Tuning a helical minibinder against an M15 peptidase

The target, an M15 family metallopeptidase from Sphingobacterium: MDKRLNFADKVSLERINKLHPILRNEVKELYLDINFALPKGIRLRISQGLRTISEQDALYAQGRTTKGKIVTQSIGGKSYHNYGLAFDFVLIYDLDGNGTFESVKWDENKYWMQVVNHFKKNGFKWGGDWRFKDSPHFEKTFGVTIQQALNRMKAGDVIYDNKTTYININKI

The starting design, a 70-residue minibinder: QELSLAELFRIMLNRARDWLDAFKDRYSDDDDDDSDDDFDANAEDAAIYEAASEYYKRLLAILVALEDQQ

Computed backbone of the complex, before any changes:
């Protein structure tokens, strides 16, 4: 039994399992390692992972269906989240010691930076380094641009896994 | 069909995420412009991005609390 699983957040493991097949095993190992190393009372939550274009359109339509036209312009395909090549994280805290982790803290403190350094060391790009800072965001893209990813999706250059469509990423 | 509170916040969160990603995509210049001219995004654009980013963070904190109660 992997003892790291006793500290793992079920929601996070589910989101990791939906990432692109090329990435999910690596992210799971990195997640398990760093989450296990955090103090009791602090847990790593994968707050967003894959968001397919169809999921986005379906959720958007739920709040806007009326007698009028549904205003659902497809804006999907412009995020690495749409291809399972990005995820967001937060740190959640059990501040009162009651065993629930209901508090989020956004400061880039020691623990936040431990997570960041762990993923960056393994080739992930962190959104906190960007001009338009995105401090929860990580991505690993294997040299595929957003436009290339969109083109592959449209051309059917894809793989199917777990009832989900992912772009085909050929290692060179 | 009625939406749960968590579903409503998820919809709002997804919209905020999409806006943030689309905003950053406008400043992605790998294809046709290698200039740093996109740092010319004016102070208004930077302030709008920061406000949207803070809005996203607030939504996410609410959703985490709701997920923890399931």
């Amino acid at each position: 039994m992997d003892k790291r699983l006793n500290f793992a957040d079920k929601v996070s493991l589910e989101r990791i399992n939906k990432l692109h097949p090329i990435l999910r095993n690596e992210v799971k190992e990195l997640y398990l390692d760093i989450n296990f190393a955090l103090p009791k009372g602090i847990r790593l939550r994968i707050s967003q992972g894959l968001r397919t274009i169809s999921e986005q359109d379906a959720l958007y339509a739920q709040g806007r269906t009326t007698k009028g036209k549904i205003v659902t312009q497809s804006i999907g395909g412009k995020s690495y989240h749409n291809y399972g090549l990005a995820f967001d994280f937060v740190l959640i805290y059990d501040l009162d010691g009651n065993g629930t982790f209901e508090s989020v803290k956004w400061d880039e403190n020691k623990y936040w930076m431990q997570v960041v350094n762990h993923f960056k060391k393994n080739g992930f790009k962190w959104g906190g380094d960007w001009r338009f800072k995105d401090s929860p965001h990580f991505e690993k893209t294997f040299g595929v641009t957003i436009q290339q990813a969109l083109n592959r999706m449209k051309a059917g250059d894809v793989i199917y896994d777990n009832k989900t469509t992912y772009i085909n990423i050929n290692k060179i | 069909q009625e939406l749960s509170l968590a579903e409503l916040f998820r919809i709002m969160l997804n919209r905020a995420r999409d806006w943030l990603d689309a905003f950053k995509d406008r400043y992605s210049d790998d294809d046709d412009d290698d200039s740093d001219d996109d740092f010319d995004a004016n102070a208004e654009d930077a302030a709008i991005y920061e406000a949207a980013s803070e809005y996203y963070k607030r939504l996410l904190a609410i959703l985490v609390a709701l997920e923890d109660q399931q």

The binder lays two helices across the site. Helix 1 runs past the target's Gln48, Arg51, Asp88 and Asp134, while helix 2 crosses its Phe132, Trp106, Val104 and Arg45. The structures here are models, so every effect on binding is computed rather than measured. Mutations always refer to the binder, and each mutant is compared with the current lead, initially the starting design.

Does F23W+V64A help or harm binding? The binder's Phe23 rests on the target's Phe132, and Val64 on its Val104.

Prediction: neither, really, and the starting design stays. Both replacements keep those partners, and Ala64 adds a backbone hydrogen bond to the target's Arg45. These positions seem to tolerate some change in size.

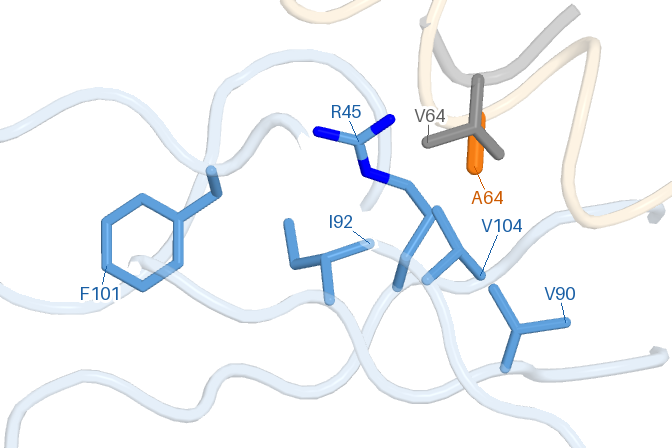
V64A near the target's Arg45 and Val104, with the old side chain gray, the new one orange and target residues blue. Each close-up shows one of several predicted models, with close polar atoms joined by dashes; the text follows the consensus of the predictions, so the two can differ.

What is the verdict on Y27L+D68E? The binder's Tyr27 lies against the target's Phe132, and Asp68 against its Phe101.

Prediction: favourable, and this becomes the current lead. Leu27 keeps the Phe132 contact. Glu68 forms a salt bridge with the target's Arg45, hydrogen-bonds to its Phe101 backbone and touches Glu102. The longer acid's reach may help, though Leu27 could share the credit.

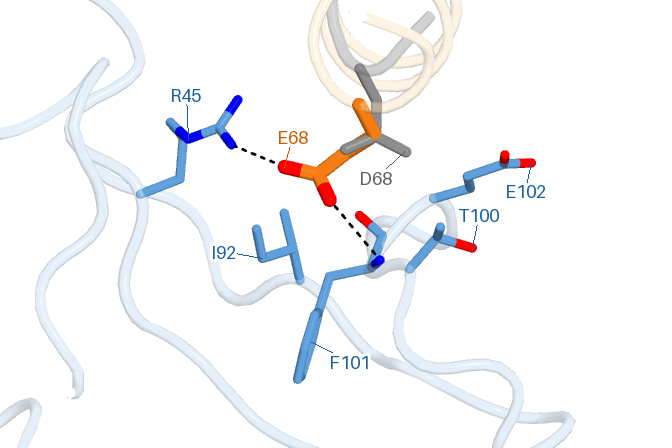
D68E with the target's Arg45, Phe101 and Glu102.

Does R10K+D18E+E68D reduce affinity? The binder's Arg10 sits near the target's like-charged Arg15, Asp18 bonds with its Arg51 and Gln56, and Glu68 holds its Arg45 and Phe101.

Prediction: yes, it does. Lys10 finds no steady partner, and Glu18 keeps Gln56 but loses Arg51. Asp68 retains the Arg45 bridge but gives up the target's Glu102. Even when charge is conserved, side-chain length appears to matter.

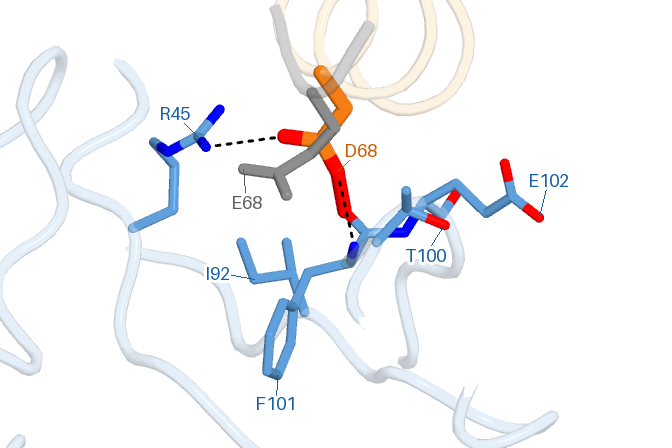
E68D beside the target's Arg45, Phe101 and Glu102.

Would A22Y+Y49V+E68H improve on the current lead? The binder's Ala22 has no regular partner, Tyr49 lies on the target's Phe132 and Lys133, and Glu68 pairs with its Arg45.

Prediction: no, a setback. Tyr22 reaches the target's Ile75, but Val49 falls out of contact and His68 forms no salt bridge. Losing an aromatic surface and a charge pair probably outweighs the gain.

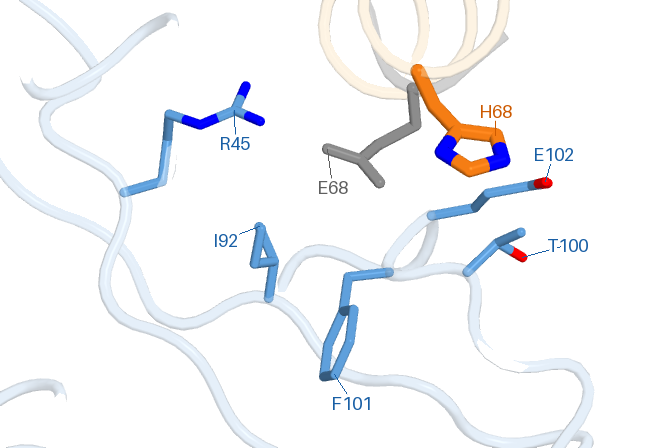
E68H with the target's Arg45, Thr100 and Glu102.

Is A22L+E67Y a help or a harm? The binder's Ala22 is free of steady contacts, while Glu67 bridges the target's Arg15 and Arg45.

Prediction: a large harm, with no reliable bound arrangement. A neutral ring cannot replace an acid's attraction to arginines, which makes Tyr67 the likelier cause.

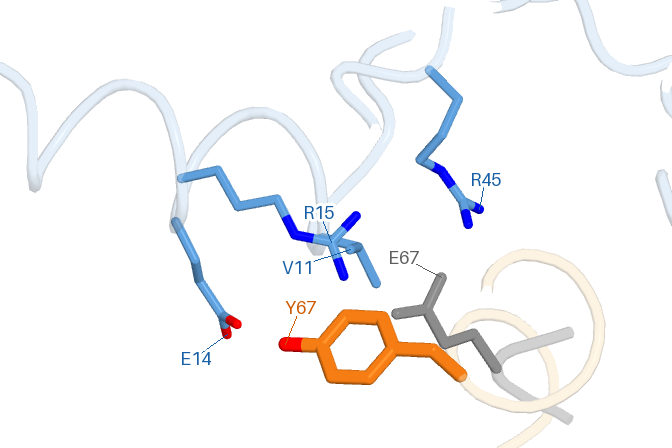
E67Y, laid onto the earlier design's pose, near the target's Arg15 and Arg45.

How does N14Y+R15H+K57V rate? The binder's Asn14 hydrogen-bonds to the target's Gln48 and touches Arg51, the binder's Arg15 grazes the target's Leu59, and Lys57 lies on the target's Trp106.

Prediction: unfavourable. Tyr14 meets the target's Arg51 and Leu59, His15 its Gln62 and Arg64, and Val57 its Trp106 and Pro136. However, the binder shifts and its Arg17 loses the bridge to the target's Asp88, perhaps to accommodate the bulky tyrosine.

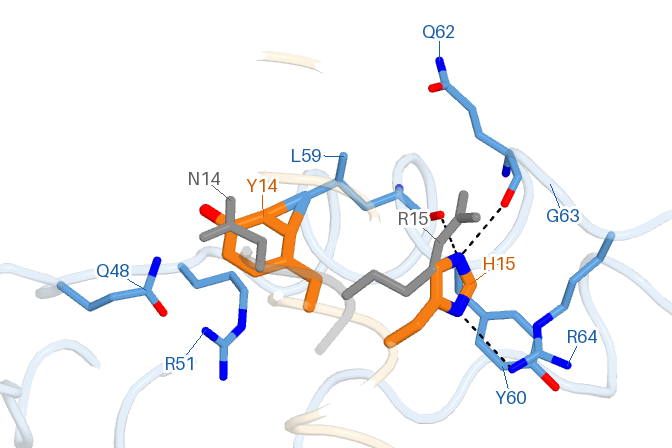
R15H and N14Y among the target's Arg51, Leu59, Gln62 and Arg64.

Does D45V+A46S+K57R+L60H lower affinity? The binder's Asp45 and Ala46 brush the target's Phe132, Lys57 touches its Trp106, and Leu60 nestles against its Ser47, Val90 and Trp106.

Prediction: yes, sharply, and the binder has no dependable placement. A polar histidine in a largely greasy spot is a plausible cause, though it is not tested alone.

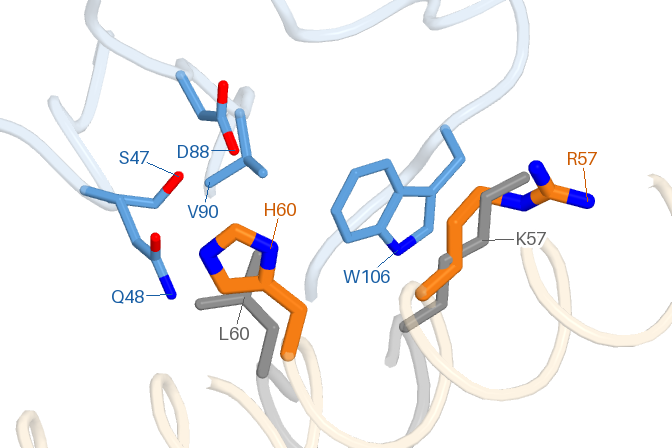
L60H and K57R by the target's Ser47, Val90 and Trp106.

Would switching to R15K+A22G+D25Q+E68R be an improvement? The binder's Arg15 and Asp25 only skim the target, Ala22 has no steady partner, and Glu68 bridges the target's Arg45.

Prediction: no, a step back. Lys15 touches the target's Tyr60 but sits near its positive Arg64, while Gly22 and Gln25 add little contact. Arg68 keeps only the target's Glu102. The charge reversal may be costly, as may a helix-loosening glycine.

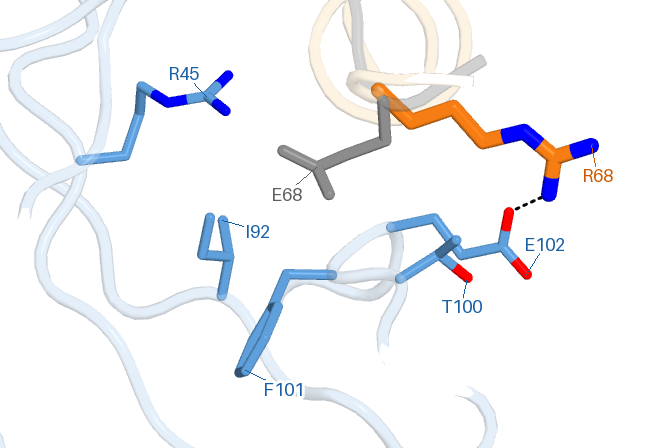
E68R near the target's Arg45, Phe101 and Glu102.

Does E7Q+L13K+R15N+K24R help or hurt? The binder's Glu7 makes no steady contact, and its Leu13 and Arg15 make only glancing ones. Lys24 touches the target's Phe132 and pairs with its Asp134.

Prediction: it helps greatly, and becomes the current lead. Gln7 stays free, Lys13 hydrogen-bonds to the target's Gln48, and Asn15 to its Thr72 and Val71 backbone. Arg24 lies on the target's Trp130 and bridges to Glu139. Turning marginal contacts into specific polar ones probably contributes, but no single mutation can be credited.

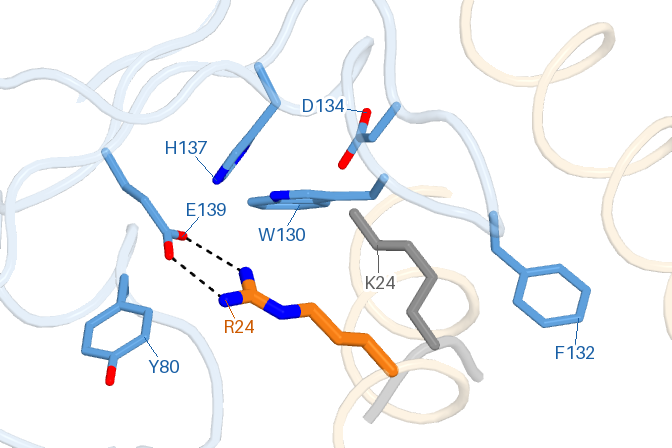
K24R with the target's Trp130, Phe132, Asp134 and Glu139.

What verdict does R17L+L60K+E67K earn? The binder's Arg17 bridges the target's Asp88 and Asp134, Leu60 sits on its Ser47 and Trp106, and Glu67 pairs with its Arg15 and Arg45.

Prediction: strongly unfavourable, with no convincing complex. Leucine cannot pair with acids, one lysine enters a nonpolar patch, and the other faces arginines. Any of these could be responsible.

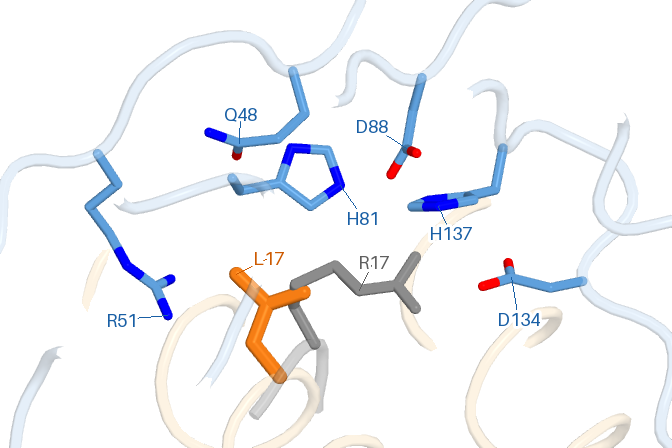
R17L, overlaid on the earlier design's pose, near the target's His81, Asp88 and Asp134.

Does F23M+A46P+L60I+A61D weaken binding? The binder's Phe23 touches the target's Phe132 and Ala46 grazes it. Leu60 meets the target's Ser47 and Trp106, and Ala61 its Val104.

Prediction: no, it stays about level, and the current lead remains. Met23 leaves Phe132 as Pro46 settles against it. Ile60 keeps leucine's partners, and Asp61 hydrogen-bonds to Trp106. Gains and losses may cancel, and isoleucine seems an acceptable hydrophobic substitute.

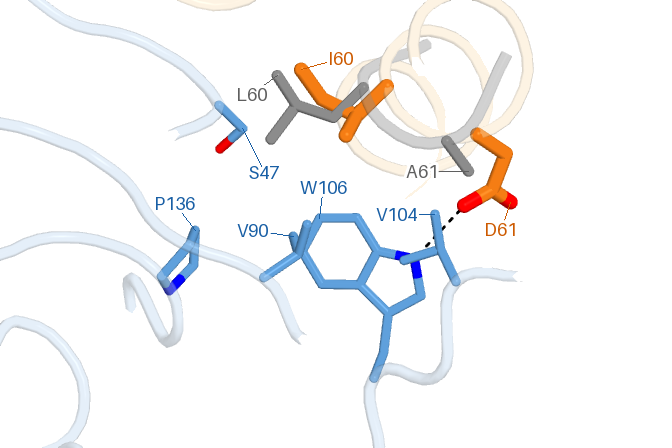
L60I and A61D beside the target's Ser47, Val104 and Trp106.

Would D37G+K57E make a better lead? The binder's Asp37 sits in the connecting loop without a steady target contact, and Lys57 lies along the target's Trp106.

Prediction: no, a major setback, with no trustworthy docked position. Lysine offers the ring a long nonpolar stem and a positive tip, which glutamate cannot match. Added loop flexibility could also matter.

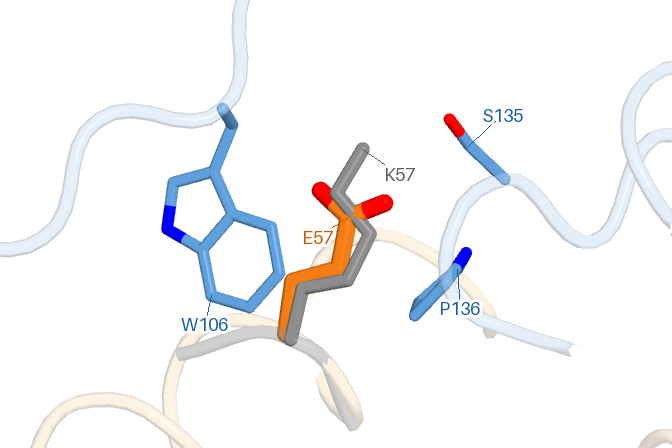
K57E near the target's Trp106 and Pro136.

Does K13E+N14V+R24K+E67I aid or impair binding? The binder's Lys13 and Asn14 hydrogen-bond to the target's Gln48 and Arg51 respectively. Arg24 engages its Trp130 and Glu139, and Glu67 its Arg15 and Arg45.

Prediction: it impairs binding severely, leaving the placement uncertain. Earlier leads carry Lys24, so suspicion falls more on the other mutations, especially another loss of the acid at 67.

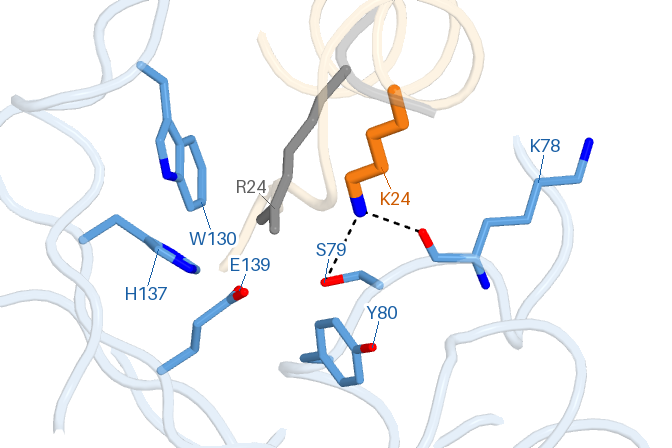
R24K with the target's Trp130 and Glu139.

What is the call on N14A+A41E+K57R+A65V? The binder's Asn14 hydrogen-bonds to the target's Arg51, Ala41 is free, Lys57 touches the target's Trp106, and Ala65 skims its Glu102.

Prediction: unfavourable. Ala14 touches Arg51 without hydrogen bonding, Arg57 keeps Trp106 and adds the target's Pro136, and Glu41 and Val65 gain nothing. The binder's Leu60 also loses Trp106, and its Glu68 the bond to the target's Phe101 backbone. The cost may be spread across these losses.

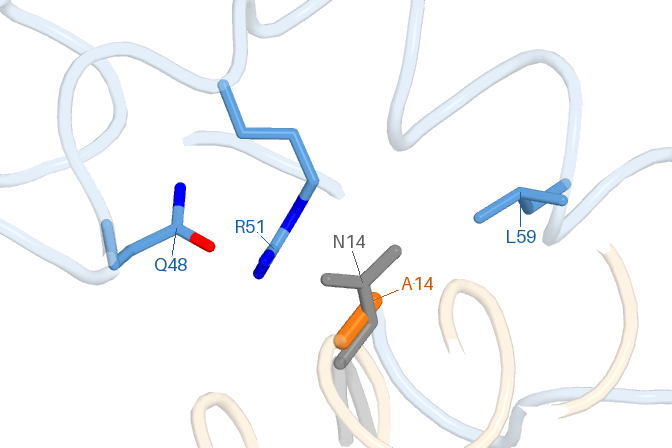
N14A beside the target's Gln48, Arg51 and Leu59.

Does N42A+Y56Q+A61S cost affinity? The binder's Asn42 has no regular partner, Tyr56 presses on and hydrogen-bonds to the target's Asp88, and Ala61 touches its Val104.

Prediction: yes, a great deal. Ala42 stays free and Ser61 hydrogen-bonds to the target's Trp106, but Gln56 hardly reaches Asp88. Since a polar residue at 61 was tolerated earlier, the missing tyrosine is the likeliest cause.

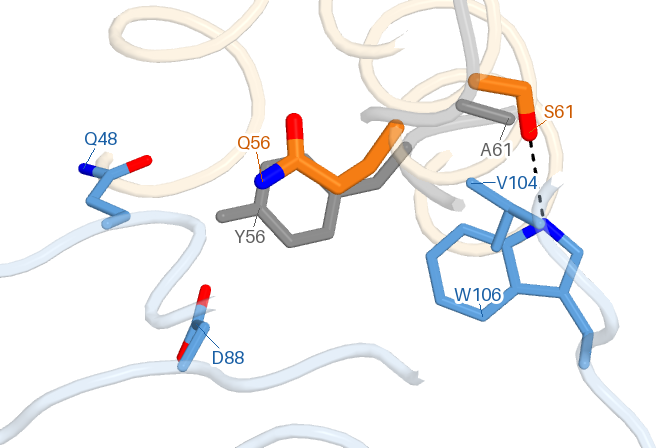
A61S and Y56Q with the target's Gln48, Asp88, Val104 and Trp106.

Would N14G+D18M+W19E be an upgrade? The binder's Asn14 and Asp18 both bond with the target's Arg51, Asp18 also meets its Gln56 and Ser74, and Trp19 has no steady partner.

Prediction: yes, an improvement, and it becomes the current lead. Gly14 makes little contact, but the binder's Ile11 backbone and Asn15 now hydrogen-bond to Arg51. Met18 lies against the target's Arg51, Gln56 and Ser79, and Glu19 hydrogen-bonds to Ser74. This packing and rerouted bonding may more than replace the lost salt bridge.

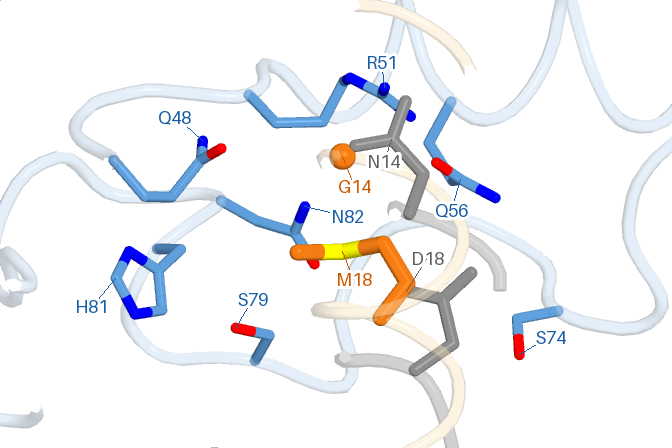
D18M and N14G among the target's Arg51, Gln56, Ser74 and Ser79.

Does R17L+Y56R help or harm? The binder's Arg17 bridges the target's Asp88 and Asp134 and touches its Gln48 and His81, while Tyr56 hydrogen-bonds to Asp88.

Prediction: it harms binding badly. Leu17 keeps the Gln48 and His81 contacts, and Arg56 takes over the salt bridges. The contacts do not fully explain the drop, but supplying the charge from helix 2 apparently cannot replace arginine and tyrosine in their original places.

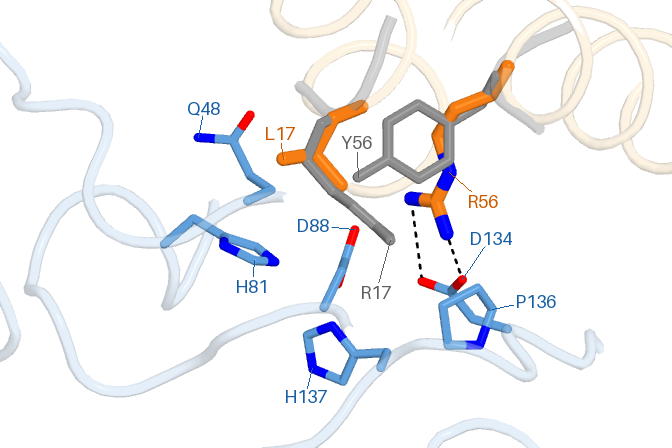
R17L and Y56R around the target's His81, Asp88 and Asp134.

The best design overall carries E7Q+L13K+N14G+R15N+D18M+W19E+K24R+Y27L+D68E. It is predicted to bind far better than the start, with a confidently modelled interface.

Its sequence: QELSLAQLFRIMKGNARMELDAFRDRLSDDDDDDSDDDFDANAEDAAIYEAASEYYKRLLAILVALEEQQ

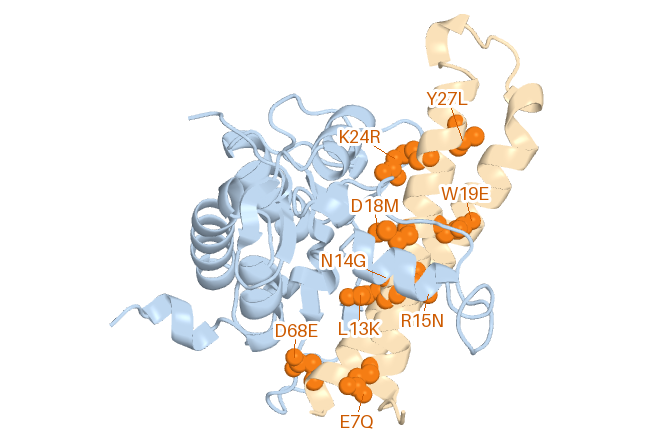
The final complex, with the target pale blue, the binder pale orange and side chains that differ from the start as orange spheres.

So what does this target want? The predictions favour a binder with Arg17 and Tyr56 at the target's Asp88, with the arginine also reaching Asp134. They favour acids at binder positions 67 and 68, ideally glutamates, facing the target's Arg15 and Arg45. Position 60 suits leucine or isoleucine against the target's Trp106, with Lys57 alongside, and Tyr49 and Leu27 cover the target's Phe132.

Along helix 1, the favoured combination has Lys13, Asn15 and Glu19 for hydrogen bonds, little bulk at 14, Met18 for packing, and Arg24 on the target's Trp130. Binder positions 23, 61 and 64 look more forgiving.

The predictions argue against removing the acids at 67 and 68, placing a polar residue at 60 or an acid at 57, and replacing Arg17, Tyr49 or Tyr56. Because the mutations always come in groups, each of these preferences remains an inference.